# Designing a minibinder for a YhgA-like protein

The target is the putative transposase, YhgA-like domain-containing protein from Erysipelotrichaceae.

Target sequence: MNQEYLEFVKALRPIDDIFMKVIFNDQHCIELLFNIIFEEDISITEWHIQDEYRNLHGRTVIMDIVASTENGNIIDVEMERSLKNASPLRARFHASILDSSLSYVNEKWEKLPEIYVIFICEKDVLETNRLKNHIQRHGEDGEAFKDKVHIIYMNATKEDETPLGKLMHDLRCENHEDMYDEVLKERVRYFKQKEGGKKIMCDMMEK

Starting binder: NSEDTKMKILMFMKIFSSLKQGAYDILGSDLTDEDIEKYKDMFVEYVKENHPDIDLDDDDALEDALEEFLEENK

The two are predicted to dock like this:
Amino acid sequence: MNQEYLEFVKALRPIDDIFMKVIFNDQHCIELLFNIIFEEDISITEWHIQDEYRNLHGRTVIMDIVASTENGNIIDVEMERSLKNASPLRARFHASILDSSLSYVNEKWEKLPEIYVIFICEKDVLETNRLKNHIQRHGEDGEAFKDKVHIIYMNATKEDETPLGKLMHDLRCENHEDMYDEVLKERVRYFKQKEGGKKIMCDMMEK
Amino acid sequence: NSEDTKMKILMFMKIFSSLKQGAYDILGSDLTDEDIEKYKDMFVEYVKENHPDIDLDDDDALEDALEEFLEENK
Repeated sequence: MNQEYLEFVKALRPIDDIFMKVIFNDQHCIELLFNIIFEEDISITEWHIQDEYRNLHGRTVIMDIVASTENGNIIDVEMERSLKNASPLRARFHASILDSSLSYVNEKWEKLPEIYVIFICEKDVLETNRLKNHIQRHGEDGEAFKDKVHIIYMNATKEDETPLGKLMHDLRCENHEDMYDEVLKERVRYFKQKEGGKKIMCDMMEK
Repeated sequence: NSEDTKMKILMFMKIFSSLKQGAYDILGSDLTDEDIEKYKDMFVEYVKENHPDIDLDDDDALEDALEEFLEENK
């Protein structure tokens, strides 16, 4: 195995582009992520990692993690390290393209799924100094519009002793021994230390 | 291993998804995987020539340089 590639693998964090793809291409890890974010047990039926979605005019977005839950919800998780890639307008477009891609002729409007677009960012994008910001449309009287579209921004640089704060910490860890969650820790250890995992990482860098 | 190889590895780790998404946004969504690889190589050379002191750990600086590069290739 190339020694220089192995040194780069040591620096990878779960929030980093290439490593995120590898770590979260696993049902158990995705379900763990959702259980912590939503504070409930969530089972998924299907998922895709860094897949491409195209509208009728040919505009393409790459979505980091897209999953369907057993309850029919659709969840998109985006992990972003820069402000430039974390615009609320991108979140809006992601929600729109998921909705248009997943609705079929002859389906009733009541069948439209709950859609969550979650941006986990290494920046305080919304400038609220909060770990989690849940955004929904509201009318002028402050009542929820109930369109079943949710946008969630998380500030991954803000850590606390809650499960969500510990998850944000773990996503930024280079060393698995510093991680709180045992499932994520073991997943990271496999790719950084086990021969099979290291080979996968080196092969990806050879590309 | 060369300085070019090291730069390519770091770009792969940090910015490849952003480069691909940015290329779709600025240059067109009909780009092939071969086109994306070509722009990746061109971006590495662009950074070496125009931003030789760039901090590869500064994600905002990298994204600014990427947008600059893509706009010039528009």

All structures and binding outcomes here are computer predictions, not measurements.

## Step 1: L10Y+M13T+F16L

Problem: Is L10Y+M13T+F16L in the binder a good idea or a bad one?

Solution: Neither, really: predicted binding holds steady. On the first helix, Y10 rests against target F8 as leucine did. The shorter T13 gives up target F8 and M205 but gains a backbone hydrogen bond to target I18, and L16 adds one to target D17. Binder F12 loses some packing, so gains and losses may cancel. The starting design remains the current lead.

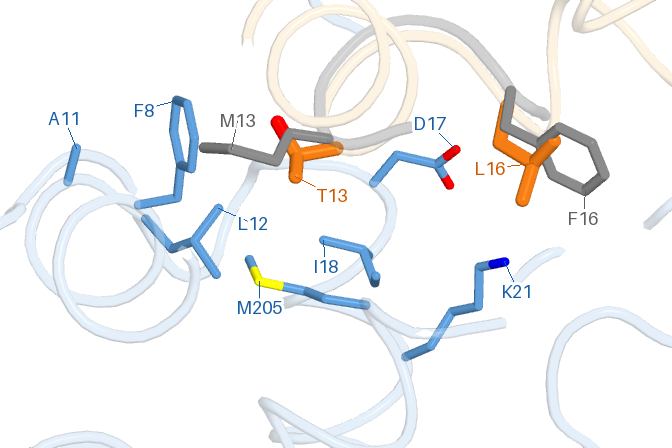
M13T and F16L near target F8, D17, I18 and M205, with old side chains gray, new ones orange and target residues blue. Only one of the repeated predictions is pictured each time, with dashes for its possible hydrogen bonds; the text counts only contacts that most of the models share.

## Step 2: I9L+Q21M+D25Y+K40E

Problem: Characterise the effect of I9L+Q21M+D25Y+K40E on binding.

Solution: Unfavourable: predicted binding suffers badly. On the second helix, Q21 hydrogen-bonds to the backbone of target strand residues T60 and I62, whereas methionine only leans on target V61. Y25 replaces a salt bridge to target R59 with packing. L9 keeps its partners and position 40 hardly reaches the target, so the lost polar bonds are the likelier cause.

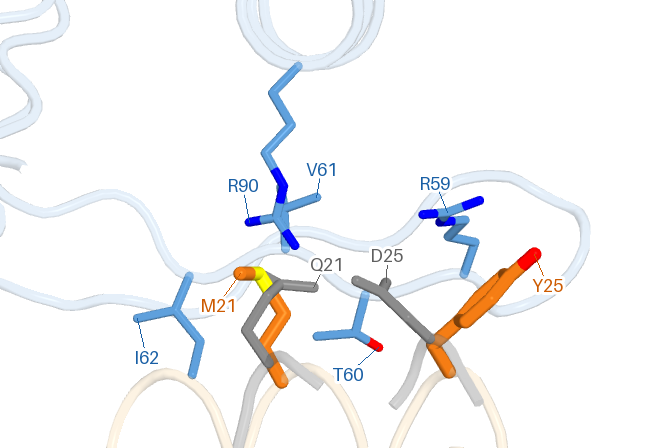
Q21M and D25Y beside target R59, T60, V61 and I62.

## Step 3: S18F+E37R+D59L+D60K

Problem: Good or bad for binding: S18F+E37R+D59L+D60K?

Solution: Very bad, by prediction, and the model cannot place the variant reliably. In the current lead, S18 hydrogen-bonds to target N85, while E37 and D60 pair with target K207 and K123. Reversing both charges could turn attraction into repulsion, and phenylalanine may crowd the serine's site. Removing D59 from near target E122 evidently does not compensate.

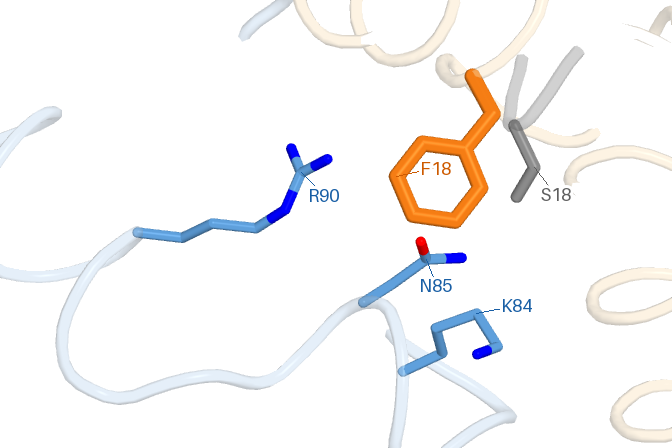
S18F near target K84, N85 and R90, with the variant laid onto the earlier pose.

## Step 4: N1F+L10E+F16Y+D60N

Problem: Would you expect N1F+L10E+F16Y+D60N to loosen the binder's hold?

Solution: Yes, the predicted hold loosens. The terminal F1 finds new contacts with target E4, Y5 and F8, but charged E10 abandons leucine's packing on target F8. Neutral N60 loses the salt bridge to target K123 and the hydrogen bond to target L83. These losses probably outweigh the gain.

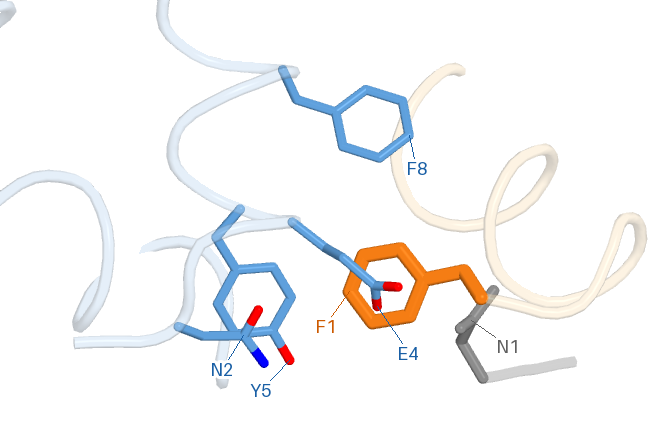
N1F beside target E4, Y5 and F8.

## Step 5: K6F+M13I+S18G+K20G

Problem: How would you describe the impact of K6F+M13I+S18G+K20G?

Solution: Negative, most likely. F6 loses lysine's contact with target F8, and I13 trades target M205 for target D16. The glycines remove the hydrogen bond to target N85, the salt bridge to target E52 and most contact with target I62. Their flexibility may also weaken the second helix.

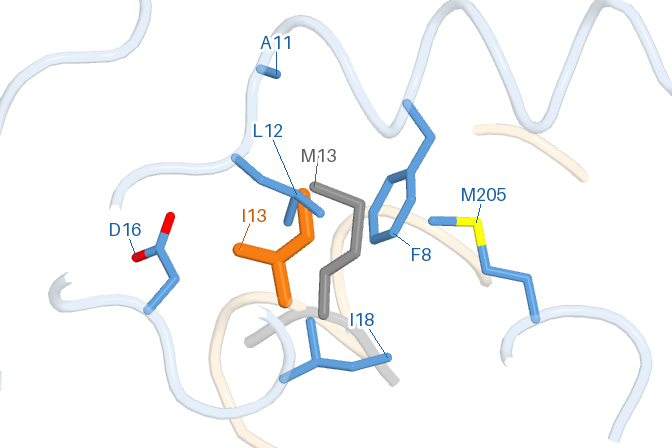
M13I among target F8, L12, D16 and M205.

## Step 6: K40M+D57N+D59Y

Problem: K40M+D57N+D59Y: good idea or bad idea?

Solution: Good idea: predicted affinity rises, and this becomes the current lead. On the fourth helix, D59 sits near the like-charged target E122. Tyrosine removes that repulsion, keeps the packing on target R81 and hydrogen-bonds to target D16. M40 and N57 make no lasting contact, so Y59 is the plausible contributor, though it is not tested alone.

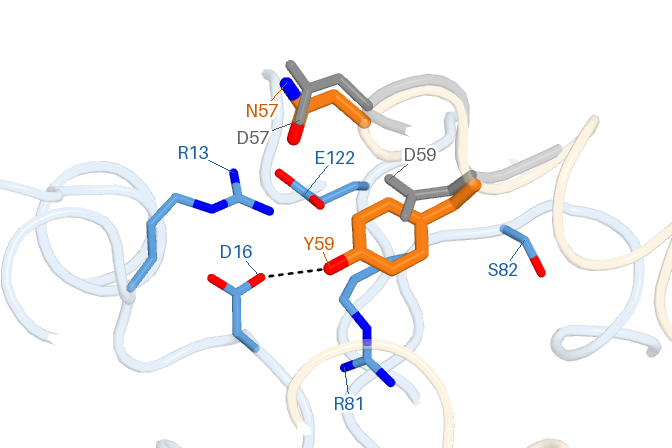
D59Y and D57N, with target D16, R81 and E122.

## Step 7: F12Y+M13I+K20G

Problem: Characterise the effect of F12Y+M13I+K20G.

Solution: Unfavourable: modelled binding falls sharply. Y12 loses phenylalanine's contact with target I18. I13 still packs among the target's hydrophobic residues but lacks methionine's backbone bond to target I18. G20 again gives up target E52 and nearly all contact with target I62, so the first two helices both seem to lose support.

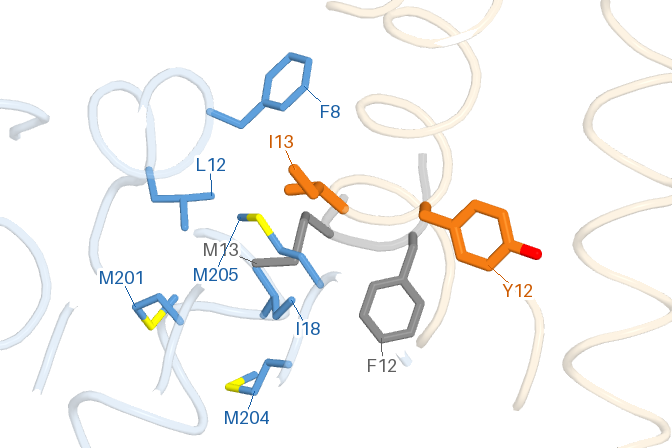
M13I and F12Y near target F8, L12, I18 and M205.

## Step 8: F12Y+I15R+F16S+E68K

Problem: Good or bad for binding: F12Y+I15R+F16S+E68K?

Solution: Good, by prediction, and this is now the current lead. The binder shifts, and Y12 nestles among target F8, I18, M204 and M205 while hydrogen-bonding to the backbone of target I18. R15 bonds to the backbone of target M204, and binder T5 engages target N2, E4 and Y5. S16 loses a backbone bond to target D17, and K68 makes no lasting contact. F12Y also appears in step 7, so its value probably depends on its neighbours and the pose.

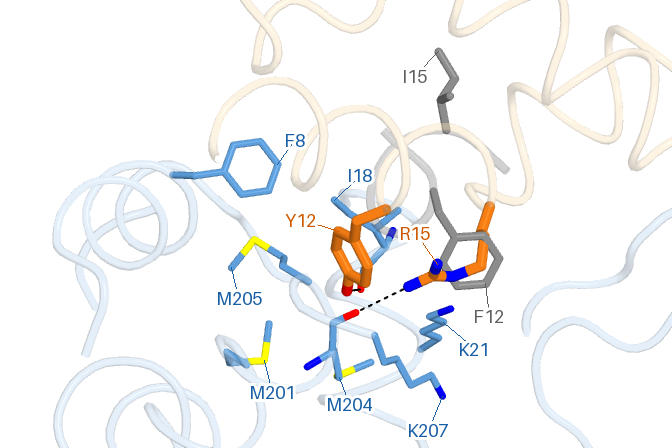
F12Y and I15R near target F8, I18, M204 and M205, with the old binder laid onto the new pose.

## Step 9: S2Y+I9V+S18L

Problem: Would you expect S2Y+I9V+S18L to loosen the hold?

Solution: Yes, the predicted hold loosens greatly. Y2 loses serine's hydrogen bond to target E4, and the shorter V9 no longer reaches target Y5 or F8. L18 lacks the hydroxyl that bonds to target D17. The binder moves and its T5 disengages, suggesting that the first helix has lost its footing.

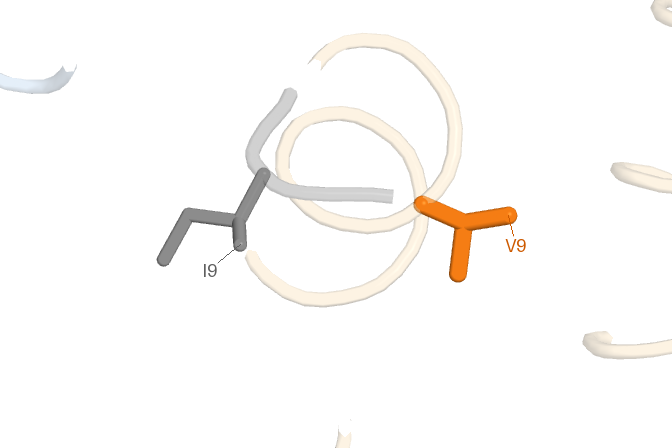
I9V, with the old binder laid onto the new pose and no target residue close enough to draw.

## Step 10: M13I+K20L+D55N+A65I

Problem: How would you describe the impact of M13I+K20L+D55N+A65I?

Solution: Positive, most likely, and the variant becomes the current lead. L20 exchanges lysine's salt bridge to target E52 for hydrophobic packing on target I62, suggesting that the bridge is dispensable. I13 keeps target F8 but releases target I18, while N55 and I65 stay off the interface. Elsewhere, binder Y12 reaches target K21 and binder D64 pairs with target K84. No single mutation can take the credit.

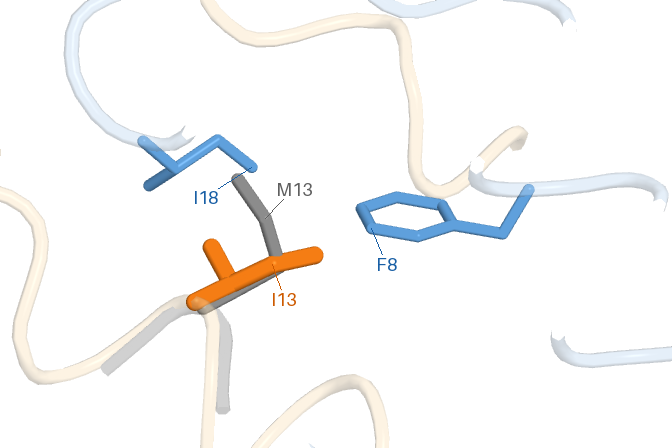
M13I beside target F8 and I18.

## Step 11: E3S+G22L+M40K

Problem: Is E3S+G22L+M40K a good idea or a bad one?

Solution: A bad one: predicted binding drops steeply. None of these positions holds the target before or after, so direct contacts do not explain it. The pose does change: binder S2 and T5 lose their hydrogen bonds to the target's N-terminal end, and binder D4 approaches the like-charged target E4.

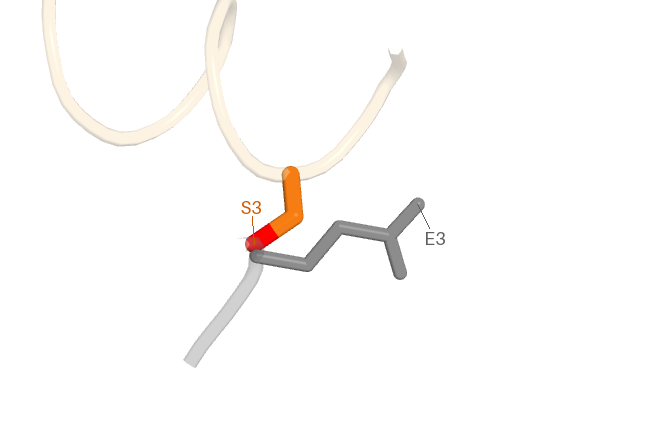
E3S, with no target residue close enough to draw.

## Step 12: S16F+L20G+N57L+Y59H

Problem: Characterise the effect of S16F+L20G+N57L+Y59H.

Solution: Unfavourable: computed binding suffers heavily. G20 loses target I62, and loop residue L57 cannot repeat asparagine's hydrogen bond to the backbone of target F8. The smaller H59 keeps target R81 but leaves target D16 and I18. F16 gains contacts with target I18 and K21, apparently too little to make up for this.

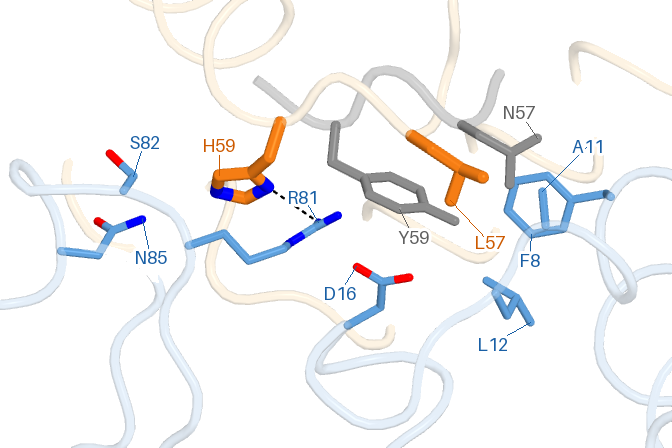
Y59H and N57L near target F8, A11, D16 and R81.

## Step 13: S2A+I9A+L20K+E67A

Problem: Good or bad for binding: S2A+I9A+L20K+E67A?

Solution: Bad, by prediction. The alanines remove a hydrogen bond to target E4, packing on target Y5 and F8, and a salt bridge to target K84. The binder shifts, bringing its M11 against the target's first helix in place of its T5. K20 both pairs with target E52 and touches target I62, so the alanines are the likelier cause.

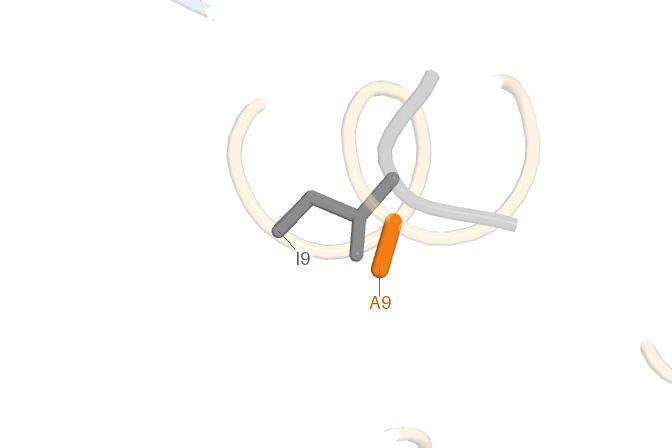
I9A, with the old binder laid onto the new pose and no target residue close enough to draw.

## Step 14: I9A+I13M+Y59H+E63T

Problem: Would you expect I9A+I13M+Y59H+E63T to loosen the hold?

Solution: Yes, the modelled hold is much looser. The binder moves, and both A9 and M13 lose target F8. H59 retains only target R81, while T63 swaps a salt bridge with that arginine for packing on target K84. Weakening the first and fourth helices together probably explains the drop.

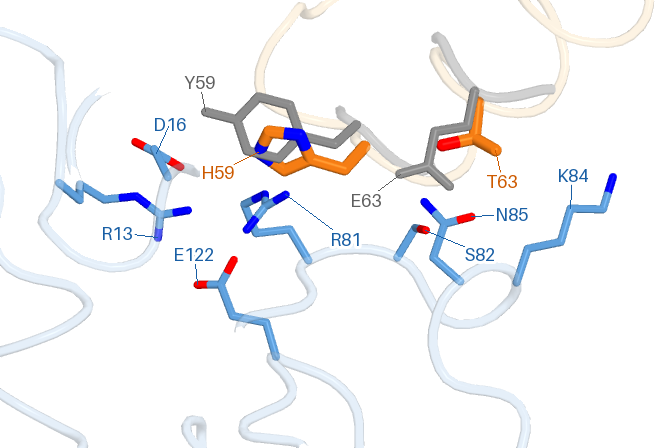
Y59H and E63T near target D16, R81 and K84, with the old binder laid onto the new pose.

## Step 15: E3S+Y12F+S16Q+Y59H

Problem: How would you describe the impact of E3S+Y12F+S16Q+Y59H?

Solution: Strongly negative, most likely. F12 keeps most of tyrosine's packing but loses target K21 and the hydrogen bond to target I18. H59 bonds to target D16 yet also misses target I18, which Q16 now touches. These changes look modest for such a drop. E3S, shared with step 11, may contribute indirectly.

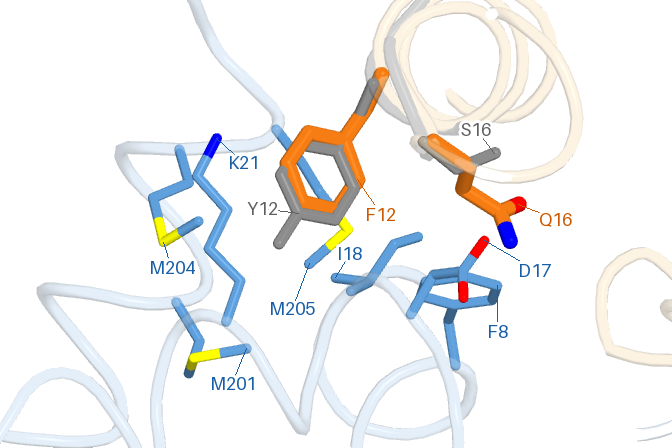
Y12F and S16Q near target F8, I18, K21 and M204.

## Step 16: G22L+I54L+L62I

Problem: G22L+I54L+L62I: good idea or bad idea?

Solution: Neither, really: predicted binding holds steady, and the current lead stays. All three positions lie off the interface, though binder L56 slips from target F8. G22L is tolerated here, so it is unlikely to explain step 11 alone.

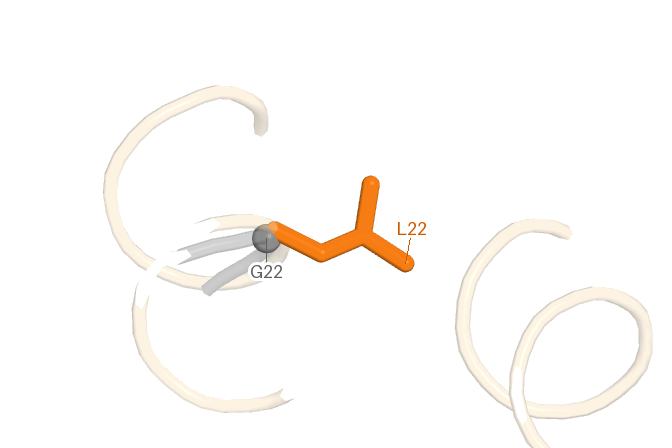
G22L, with no target residue close enough to draw.

## Step 17: Y12F+Y24I+L56I+N57R

Problem: Characterise the effect of Y12F+Y24I+L56I+N57R.

Solution: Unfavourable: predicted binding suffers. F12, I24 and R57 keep much of the packing but lose hydrogen bonds to target I18, E52 and F8, respectively. I56 also leaves target F8. Packing alone seems unable to replace these polar links.

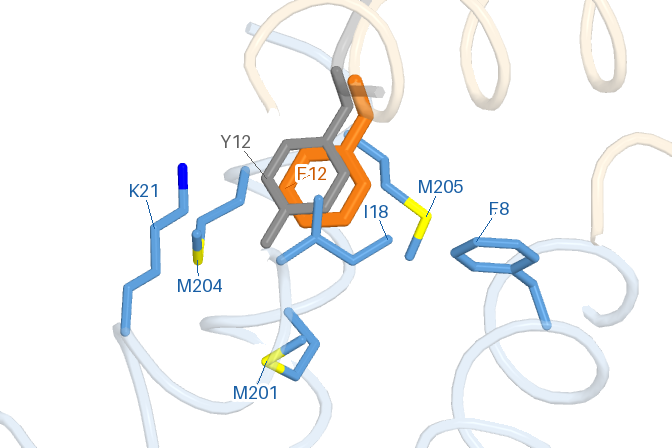
Y12F among target F8, I18, K21, M204 and M205.

## What this target wants

The best design comes from step 10 and carries the mutations of steps 6, 8 and 10. It is predicted to bind far better than the start, with a confidently modelled interface.

Final binder: NSEDTKMKILMYIKRSSSLLQGAYDILGSDLTDEDIEKYMDMFVEYVKENHPDINLNDYDALEDILEKFLEENK

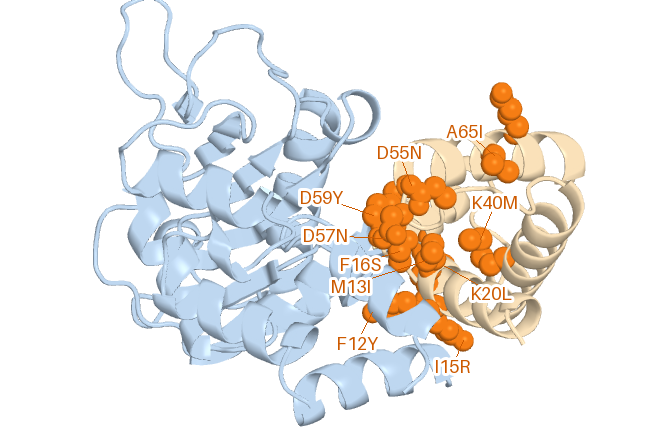
The final complex, with the target pale blue, the binder pale orange and side chains that differ from the start as orange spheres.

On the binder's first helix, the predictions favor isoleucines at 9 and 13 against target F8. They favor tyrosine at 12, whose ring packs on target I18, M204 and M205 and whose hydroxyl offers a backbone hydrogen bond. Small polar residues at 2 and 5 secure the target's N-terminal end.

Along the second helix, they favor serines at 17 and 18 for target D17, leucine at 20 for target I62, glutamine at 21 for the strand backbone and tyrosine at 24 for target E52. Further on, binder N57 bonds to the backbone of target F8, and Y59 spans target D16, I18 and R81. Acidic residues at binder positions 60, 63, 64 and 67 meet target R81 and K84.

The predictions disfavor shrinking binder position 9, replacing S18, placing glycine at 20 or histidine at 59, and removing the hydroxyl at 12 or the acids facing the basic patch. Because mutations always come in groups, each preference is an inference.